# Fitting a nanobody to a YopX domain protein

The surface this nanobody covers on its target, a YopX protein domain-containing protein, is built mostly from strands and loops. It presents a tryptophan, a proline and two isoleucines, along with several glutamates.

Target sequence: MRDILFKAKRLSDGAWVEGYLYRLHDSLNPFIMLRNRHGEAYEVDPSTVCEYTGLTNRNRKKIFEGDIIRWTNWKGEQKEAPVCYDPEWNRFCVWLNGAESMGANKHLSTSGIEIISNIHDGEGGQ

Starting nanobody: QVQLQESGGGLVQAGGSLRLSCAGSGRTSIGYYAAWFRQAPGKEREFVSSITGSGANTVYRDSVKGRFTIARDNAANAVYLQMNSLKPEDTAVYYCAAQGGRHSRPYWGQGTQVTVSS

Here is the predicted structure of the unmutated complex.
């Protein structure tokens, strides 16, 4: 069973934080509580919330929704695409021909996957 | 029924420029996330560039960074890819894709051919 984890950008400085997502009754924005800290939690930008796919790469980096990943397919071709969620099949996938999923649930291999960036990163802002 | 329509492709000499457009039709919203992909003959489709709904975040594959610029015009419900300093290896069919919401199924366009001659 995969951990239910999220990352999002902290409102105060735009830095990524990772952990447990929750909302306070009277708060406009959600919070992320860090997994390994003494209740440390941060208000986050709801538009940047990315769900953990349950997959990690060879370097122990978790792959999240919205990550732009690079990998090599079975034919030896290098591929890049953003990770998305397919609501029709309830699984994470990559944006390519619309048919290439990350496999059923959690079976995308960790070998060769590189996390290049996230759709919420980049030069235009935070 | 066409939900996204690319235009602006064509034949250009190396070093030249082209501007691609991708427009949503009807009720097709592109307000969450949009991206350009390309597919060269005999190869699989590859990511080129993306832009978030606000326009605040843009991402580029390394091979086009500094040469290509993605932009959006929300009033026109459109996304653009300005391609400068074109090289023969940029030759491909360029596809746009867009989402109206975070967990929405993406819409795909039909593609527009870009051919860069040396």
């Amino acid at each position: 069973m995969r951990d239910i984890l999220f990352k999002a950008k902290r409102l105060s400085d735009g830095a990524w934080v990772e952990g447990y997502l929750y909302r306070l009754h009277d708060s406009l924005n959600p919070f992320i509580m860090l997994r390994n800290r003494h209740g440390e939690a941060y208000e986050v930008d709801p538009s940047t919330v990315c769900e953990y796919t349950g997959l990690t790469n060879r370097n122990r980096k978790k792959i999240f929704e919205g990550d732009i990943i690079r990998w090599t397919n079975w034919k030896g071709e290098q591929k890049e695409a953003p990770v998305c969620y397919d609501p029709e099949w309830n699984r994470f996938c990559v944006w390519l021909n619309g048919a290439e999923s990350m496999g059923a649930n959690k079976h995308l291999s960790t070998s060769g996957i590189e996390i290049i960036s996230n759709i919420h990163d980049g030069e235009g802002g935070q | 029924q066409v939900q996204l329509q690319e235009s602006g492709g064509g034949l250009v000499q190396a070093g030249g420029s082209l501007r691609l457009s991708c427009a949503g039709s009807g009720r097709t919203s592109i307000g969450y996330y949009a991206a350009w992909f390309r597919q060269a003959p005999g190869k699989e489709r590859e990511f080129v560039s993306s832009i978030t709904g606000s326009g605040a975040n843009t991402v580029y594959r390394d091979s086009v960074k500094g040469r290509f610029t993605i932009a959006r015009d929300n009033a026109a419900n459109a996304v653009y890819l300005q391609m400068n300093s074109l090289k023969p290896e940029d030759t491909a069919v360029y596809y746009c894709a867009a989402q109206g919401g975070r967990h929405s199924r993406p819409y795909w366009g039909q593609g527009t051919q870009v051919t860069v001659s040396s």

Residues are numbered sequentially along each chain, without an antibody numbering scheme. Every structure and outcome here is computed, and none is measured in an experiment. Each design is made from the running best, which at first is the starting nanobody.

## 1. Y32L and Y33V

In the binder's CDR1, Y32 grazes target S47, I119 and H120, while Y33 rests against target P82, W95 and I119. Would Y32L with Y33V make it bind any differently from the running best?

Yes, more weakly, according to the prediction. L32 makes no lasting contact, and V33 reaches only target I119. New contacts from binder V59 to target I119 and binder R102 to target E51 do not compensate. Valine is probably too short to replace the ring, though the two effects cannot be separated.

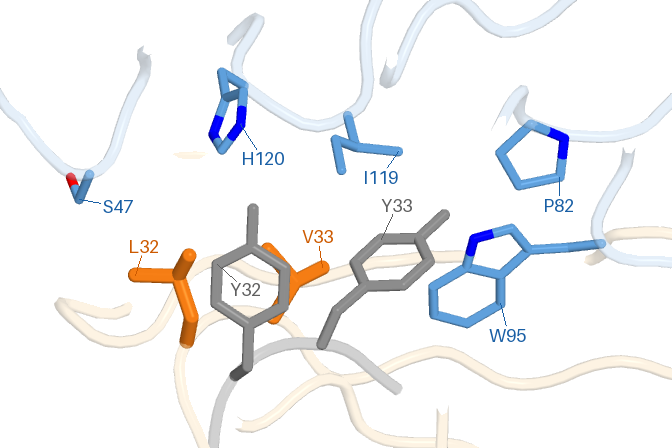
Y33V and Y32L near target P82, W95, I119 and H120, with old side chains gray, new ones orange and target residues blue. Dashes in these pictures mark polar contacts in a single prediction; the text counts only contacts that most of the models share.

## 2. Y33R

Binder Y33 spans the nonpolar patch of target P82, W95 and I119. Does predicted binding rise after Y33R?

No, it falls steeply, and the binder can no longer be placed reliably. Arginine has the length, but it probably brings an unpaired charge where a flat aromatic ring fits better.

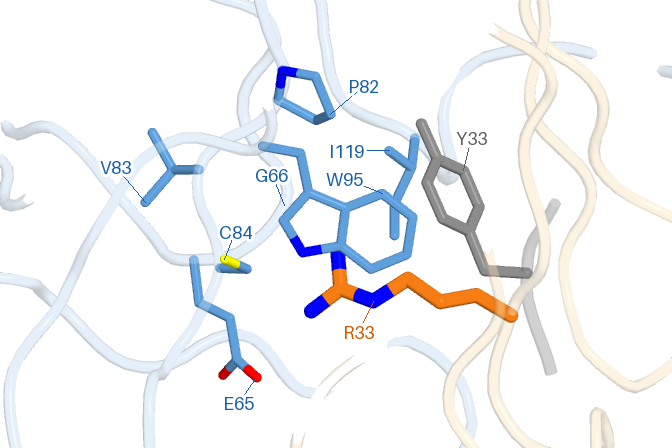
Y33R among target E65, P82, W95 and I119.

## 3. S50K and R102T

Binder S50, in CDR2, brushes target I68. Binder R102, in CDR3, lies against target V49, hydrogen-bonds to its backbone and forms a salt bridge with target E65. Is binding lost with S50K and R102T?

Yes, predicted binding declines sharply, and no dependable complex emerges. Threonine cannot keep the salt bridge, and lysine may crowd a nonpolar spot. Either could be responsible.

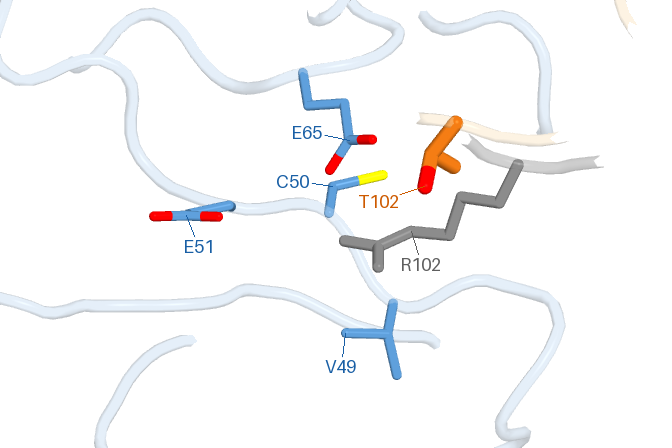
R102T laid onto the earlier design's pose, with target V49, E51 and E65.

## 4. V59L

Binder V59, in CDR2, leans on target I68. Would V59L change how strongly the nanobody binds?

No, it is predicted to bind essentially as before, and valine stays. The longer leucine keeps target I68 and adds I119 and G122, but binder F47 loses its packing against target I68 and E80 and its backbone hydrogen bond with the latter. Gains and losses appear to cancel.

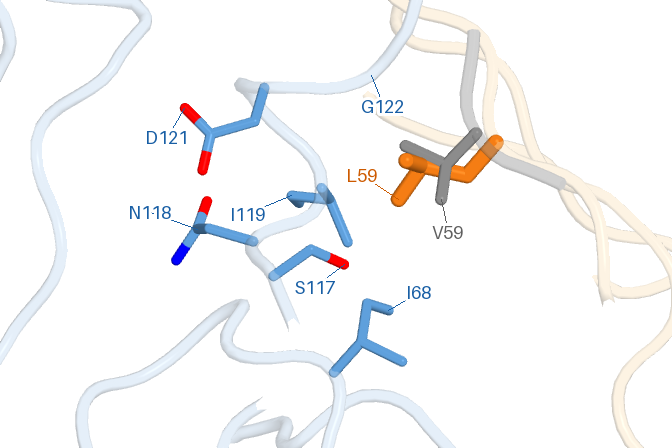
V59L beside target I68, I119 and G122.

## 5. Y32N and H103P

Binder Y32 only skims the target, whereas H103, in CDR3, hydrogen-bonds to target E65 and sits against target Y85. Does binding rise after Y32N and H103P?

No, computed binding drops far below the running best, and the arrangement becomes uncertain. Proline cannot donate that hydrogen bond and may bend CDR3, although losing the ring at 32 could also matter.

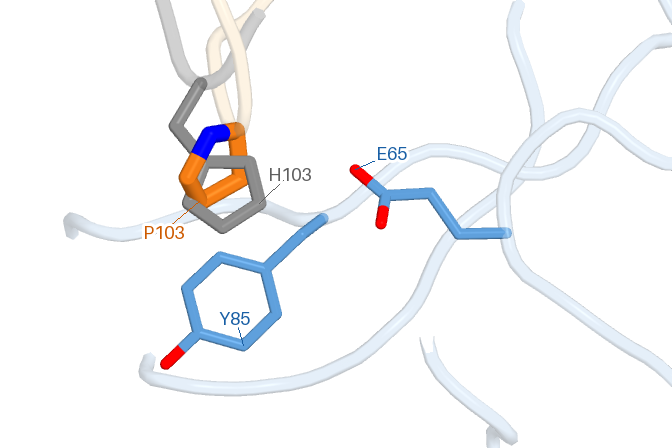
H103P with target E65 and Y85.

## 6. Q99V and P106L

Two residues of the binder's CDR3, Q99 and P106, press against target W95. Is binding lost with Q99V and P106L?

Yes, the predicted loss is large, with no trustworthy structure to inspect. Both replacements are hydrophobic, which suggests that a nonpolar side chain also needs a suitable shape to fit around this tryptophan.

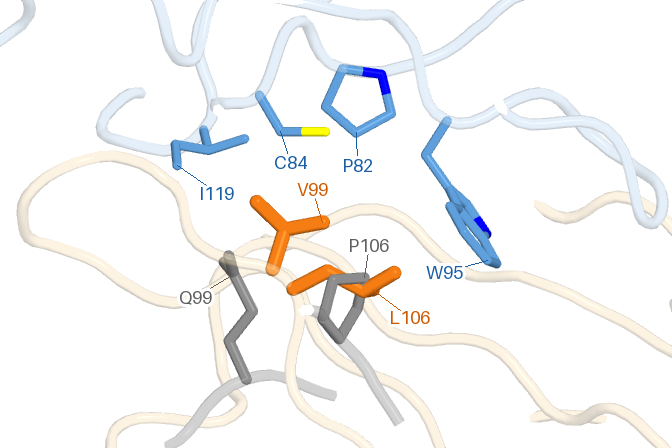
P106L and Q99V near target P82, C84, W95 and I119.

## 7. N57G and H103K

Binder N57, in CDR2, lies on target H120 and hydrogen-bonds to the backbone there and at D121. Binder H103 meets target E65 and Y85. Would N57G with H103K bind any differently?

Yes, far more strongly in the prediction, so both substitutions enter the running best. K103 keeps the contact with target Y85 and forms a salt bridge with target E51. G57 makes only light contact, but binder T52 now rests on target H120, and binder T52 and S54 hydrogen-bond to target E123. Binder E44 and F47 give up contacts with target K79 and E80, respectively.

Lysine plausibly suits the acidic patch, while glycine may let CDR2 settle closer. The gain belongs to the pair.

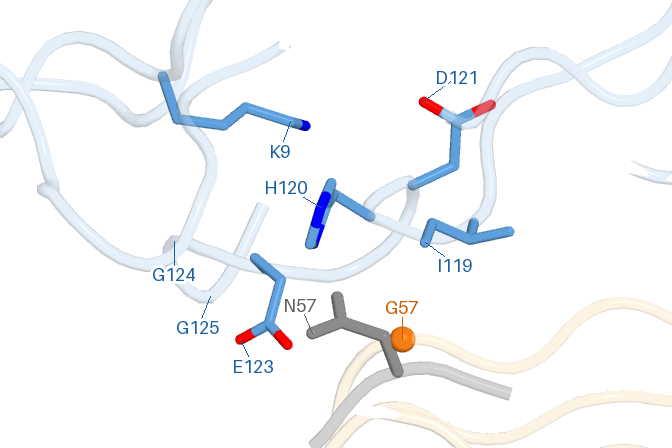
N57G beside target I119, H120, D121 and E123.

## 8. Y32L and Y33F

Binder Y32 now rests on target H120, and Y33 still covers target P82, W95 and I119. Does binding rise after Y32L and Y33F?

No, predicted binding falls a long way, leaving the binder's position unresolved. Phenylalanine keeps the ring, so the missing hydroxyl, the change at 32, or both may be to blame.

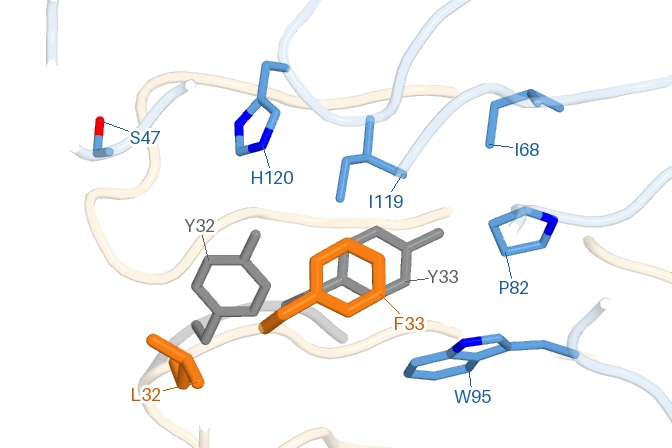
Y33F and Y32L with target P82, W95, I119 and H120.

## 9. P106A

Binder P106 sits against target W95. Is binding lost with P106A?

No, predicted binding is gained, and P106A joins the running best. Alanine still touches target W95. Elsewhere, binder T52 picks up target I119 and binder F47 leaves target I68. These contacts do not clearly explain the gain, but removing proline's rigid ring may let CDR3 relax around the tryptophan.

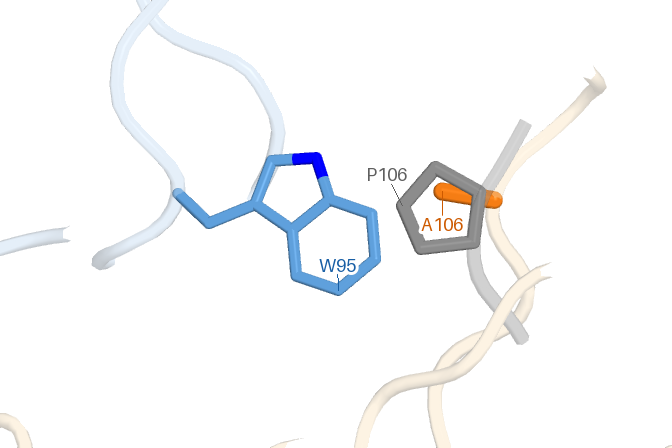
P106A beside target W95.

## 10. S50M

Binder S50 now just reaches target I119. Would S50M leave the nanobody binding any differently from the running best?

Yes, it is expected to bind much more weakly. Methionine contacts target P82, W95 and I119, while binder Y33 loses target P82 and hydrogen-bonds to target H120. Binder R102 also stops packing against target E65. Methionine seems to compete for space that the tyrosine already fills, so its added contacts come at a neighbor's expense.

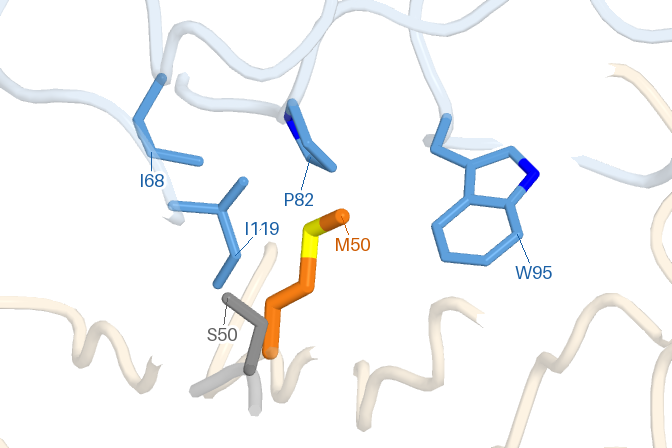
S50M among target I68, P82, W95 and I119.

## 11. G57N and Q99L

Binder G57 grazes target I119, and binder Q99 lies against target W95. Does binding rise after G57N and Q99L?

No, modelled binding falls heavily, and no convincing placement is found. Restoring asparagine may undo the close fit of CDR2, and branched leucine may sit poorly on the tryptophan. Their shares of the loss are unknown.

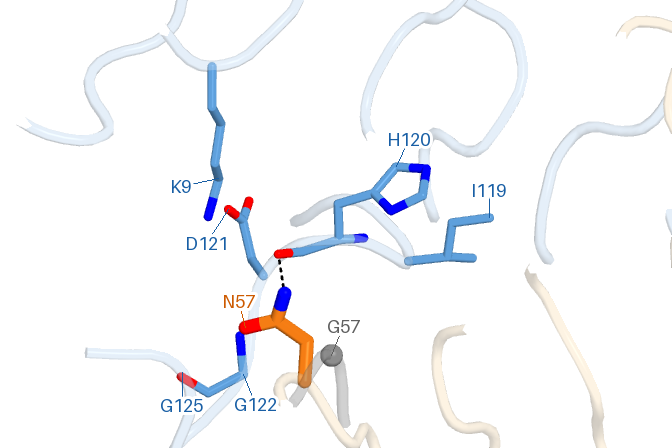
G57N near target I119, H120, D121 and G122.

## 12. V59Y and A97P

Binder V59 contacts target I68, and binder A97, in CDR3, contacts target W95. Is binding lost with V59Y and A97P?

No, predicted binding is preserved at about the same level, and neither substitution is carried forward. Y59 keeps target I68, adds I116 and hydrogen-bonds to E80, while binder P97 stays on the tryptophan. However, binder F37 loses target P82 and binder W108 loses target W95, which may offset the additions.

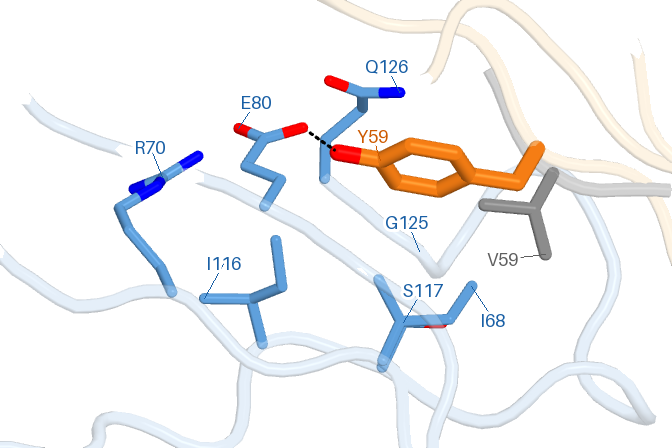
V59Y with target I68, E80 and I116.

## 13. R102W and A106E

Binder R102 forms salt bridges with target E51 and E65 and hydrogen-bonds to the backbone of target V49. Binder A106 touches target W95. Would R102W with A106E bind any differently?

Yes, far more weakly by prediction, and the resulting contacts are too uncertain to read. Tryptophan has no charge to offer the glutamates, and A106E would put an acid against an aromatic surface. Both are plausible costs.

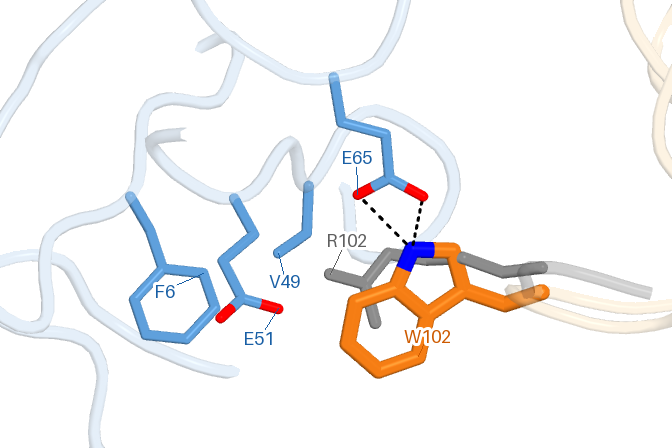
R102W near target F6, V49, E51 and E65.

## 14. G57Q

Binder G57, with no side chain, makes only faint contact with target I119. Does binding rise after G57Q?

No, predicted binding falls markedly. Glutamine reaches target H120 and D121, and binder T58 and K65 engage target E123. Yet binder T52 loses target I119, binder V59 loses target I68, and binder R102 loses its hydrogen bond to target V49. A side chain here probably shifts the binder off its better contacts.

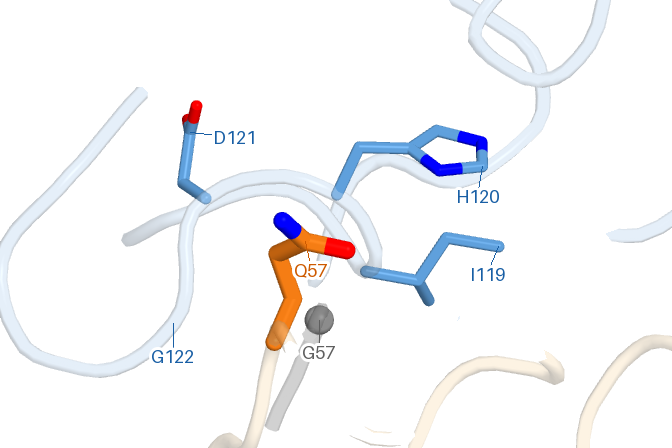
G57Q beside target I119, H120, D121 and G122.

## 15. G57P and R105Y

Binder G57 brushes target I119, and binder R105, in CDR3, now only skims target P87 and E88. Is binding lost with G57P and R105Y?

Yes, computed binding declines greatly, and the binder docks differently, with P57 grazing target N97 and Y105 on target W95. Proline may distort CDR2, or tyrosine may favor a competing arrangement around the tryptophan.

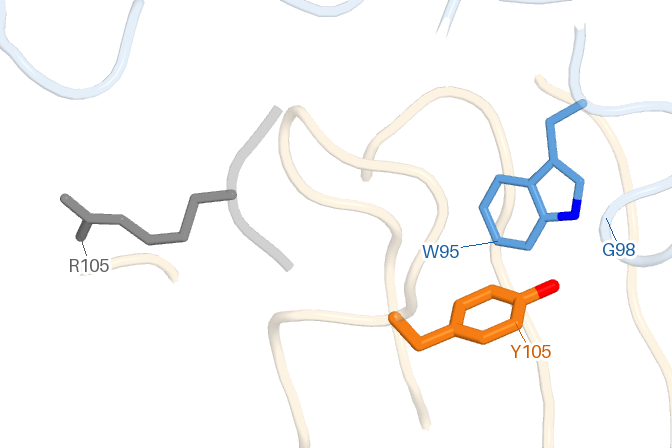
R105Y with target W95 and G98, the old binder laid onto the new pose.

## 16. R102I

Binder R102 engages both target glutamates, E51 and E65, and the backbone of target V49. Would R102I alone make a difference?

Yes, predicted binding is much weaker, with no well-defined complex. Isoleucine can form neither salt bridges nor side-chain hydrogen bonds, so arginine's charge and reach probably anchor this end of the interface.

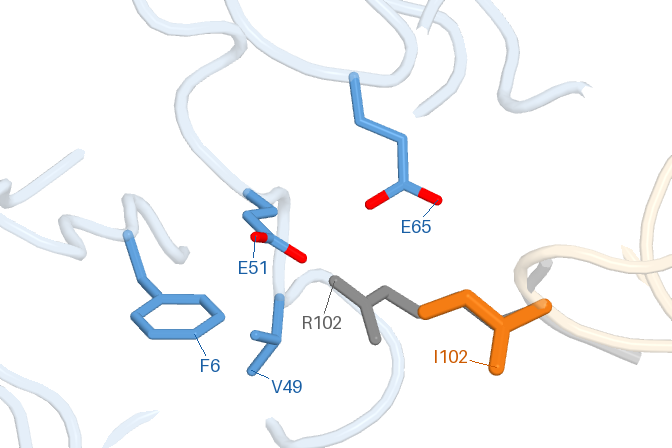
R102I among target F6, V49, E51 and E65.

## 17. G57R

Binder G57 lies just within reach of target I119. Does binding rise after G57R?

No, it is predicted to fall sharply. Arginine lies against target H120 and G122 and hydrogen-bonds to the latter's backbone, but it also approaches the positive charge of target K9. Binder R102 loses its bonds to target V49 and E51. Repulsion may contribute, although neutral glutamine also fares badly here, making bulk the likelier common cause.

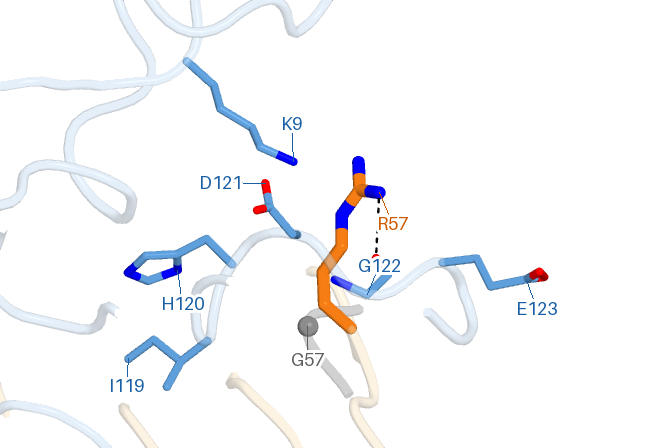
G57R near target K9, H120 and G122.

## 18. R105W

Binder R105 has only glancing contact with target P87 and E88. Is binding lost with R105W?

Yes, predicted binding declines severely, and the binder finds no reliable orientation. The light contacts do not explain so large an effect. Arginine may offer longer-range attraction to target E88, or the bulky ring may disturb CDR3.

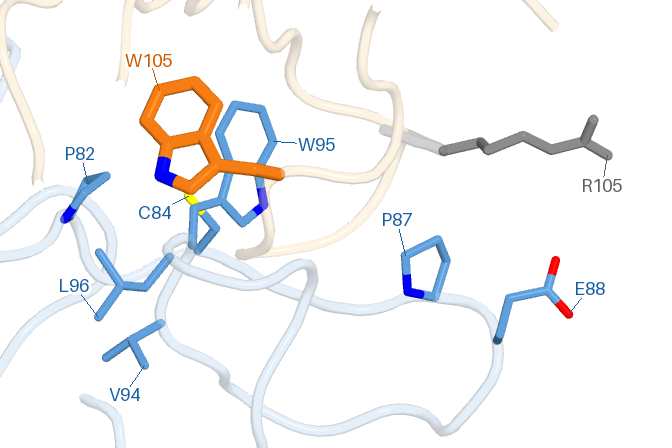
R105W laid onto the earlier design's pose, with target P87, E88 and W95.

## What this target wants from a binder

The overall best is design 9, which carries N57G, H103K and P106A. Its interface is modelled with confidence, and it is predicted to bind far more strongly than the starting nanobody.

Final sequence: QVQLQESGGGLVQAGGSLRLSCAGSGRTSIGYYAAWFRQAPGKEREFVSSITGSGAGTVYRDSVKGRFTIARDNAANAVYLQMNSLKPEDTAVYYCAAQGGRKSRAYWGQGTQVTVSS

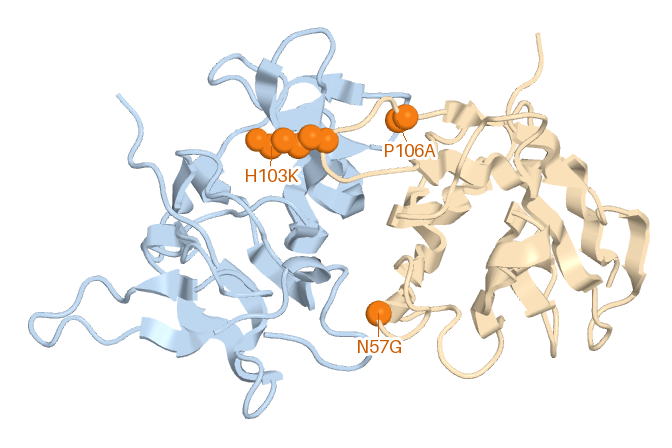
The whole final complex, with the target pale blue, the binder pale orange and side chains that differ from the start as orange spheres.

The predictions favor a snug cover over target P82, W95 and I119. Binder Y33 spans all three, supported by the framework aromatics F37, F47 and W108, while binder A97, Q99 and a small A106 surround the tryptophan. The acidic patch at target E51 and E65 favors long, positive side chains at binder 102 and 103, with the clearest evidence for R102.

Near target I119 and H120, the predictions favor a compact CDR2, with glycine at 57, serine at 50 and T52 lying against the target. Binder position 59 accepts larger side chains beside target I68, without a predicted gain.

The changes to avoid, by these predictions, are bulk at binder 50 or 57, replacing Y33, removing the charge at 102 and placing an aromatic ring at 105. Here, a substitution that adds contacts of its own often disturbs those the binder already has.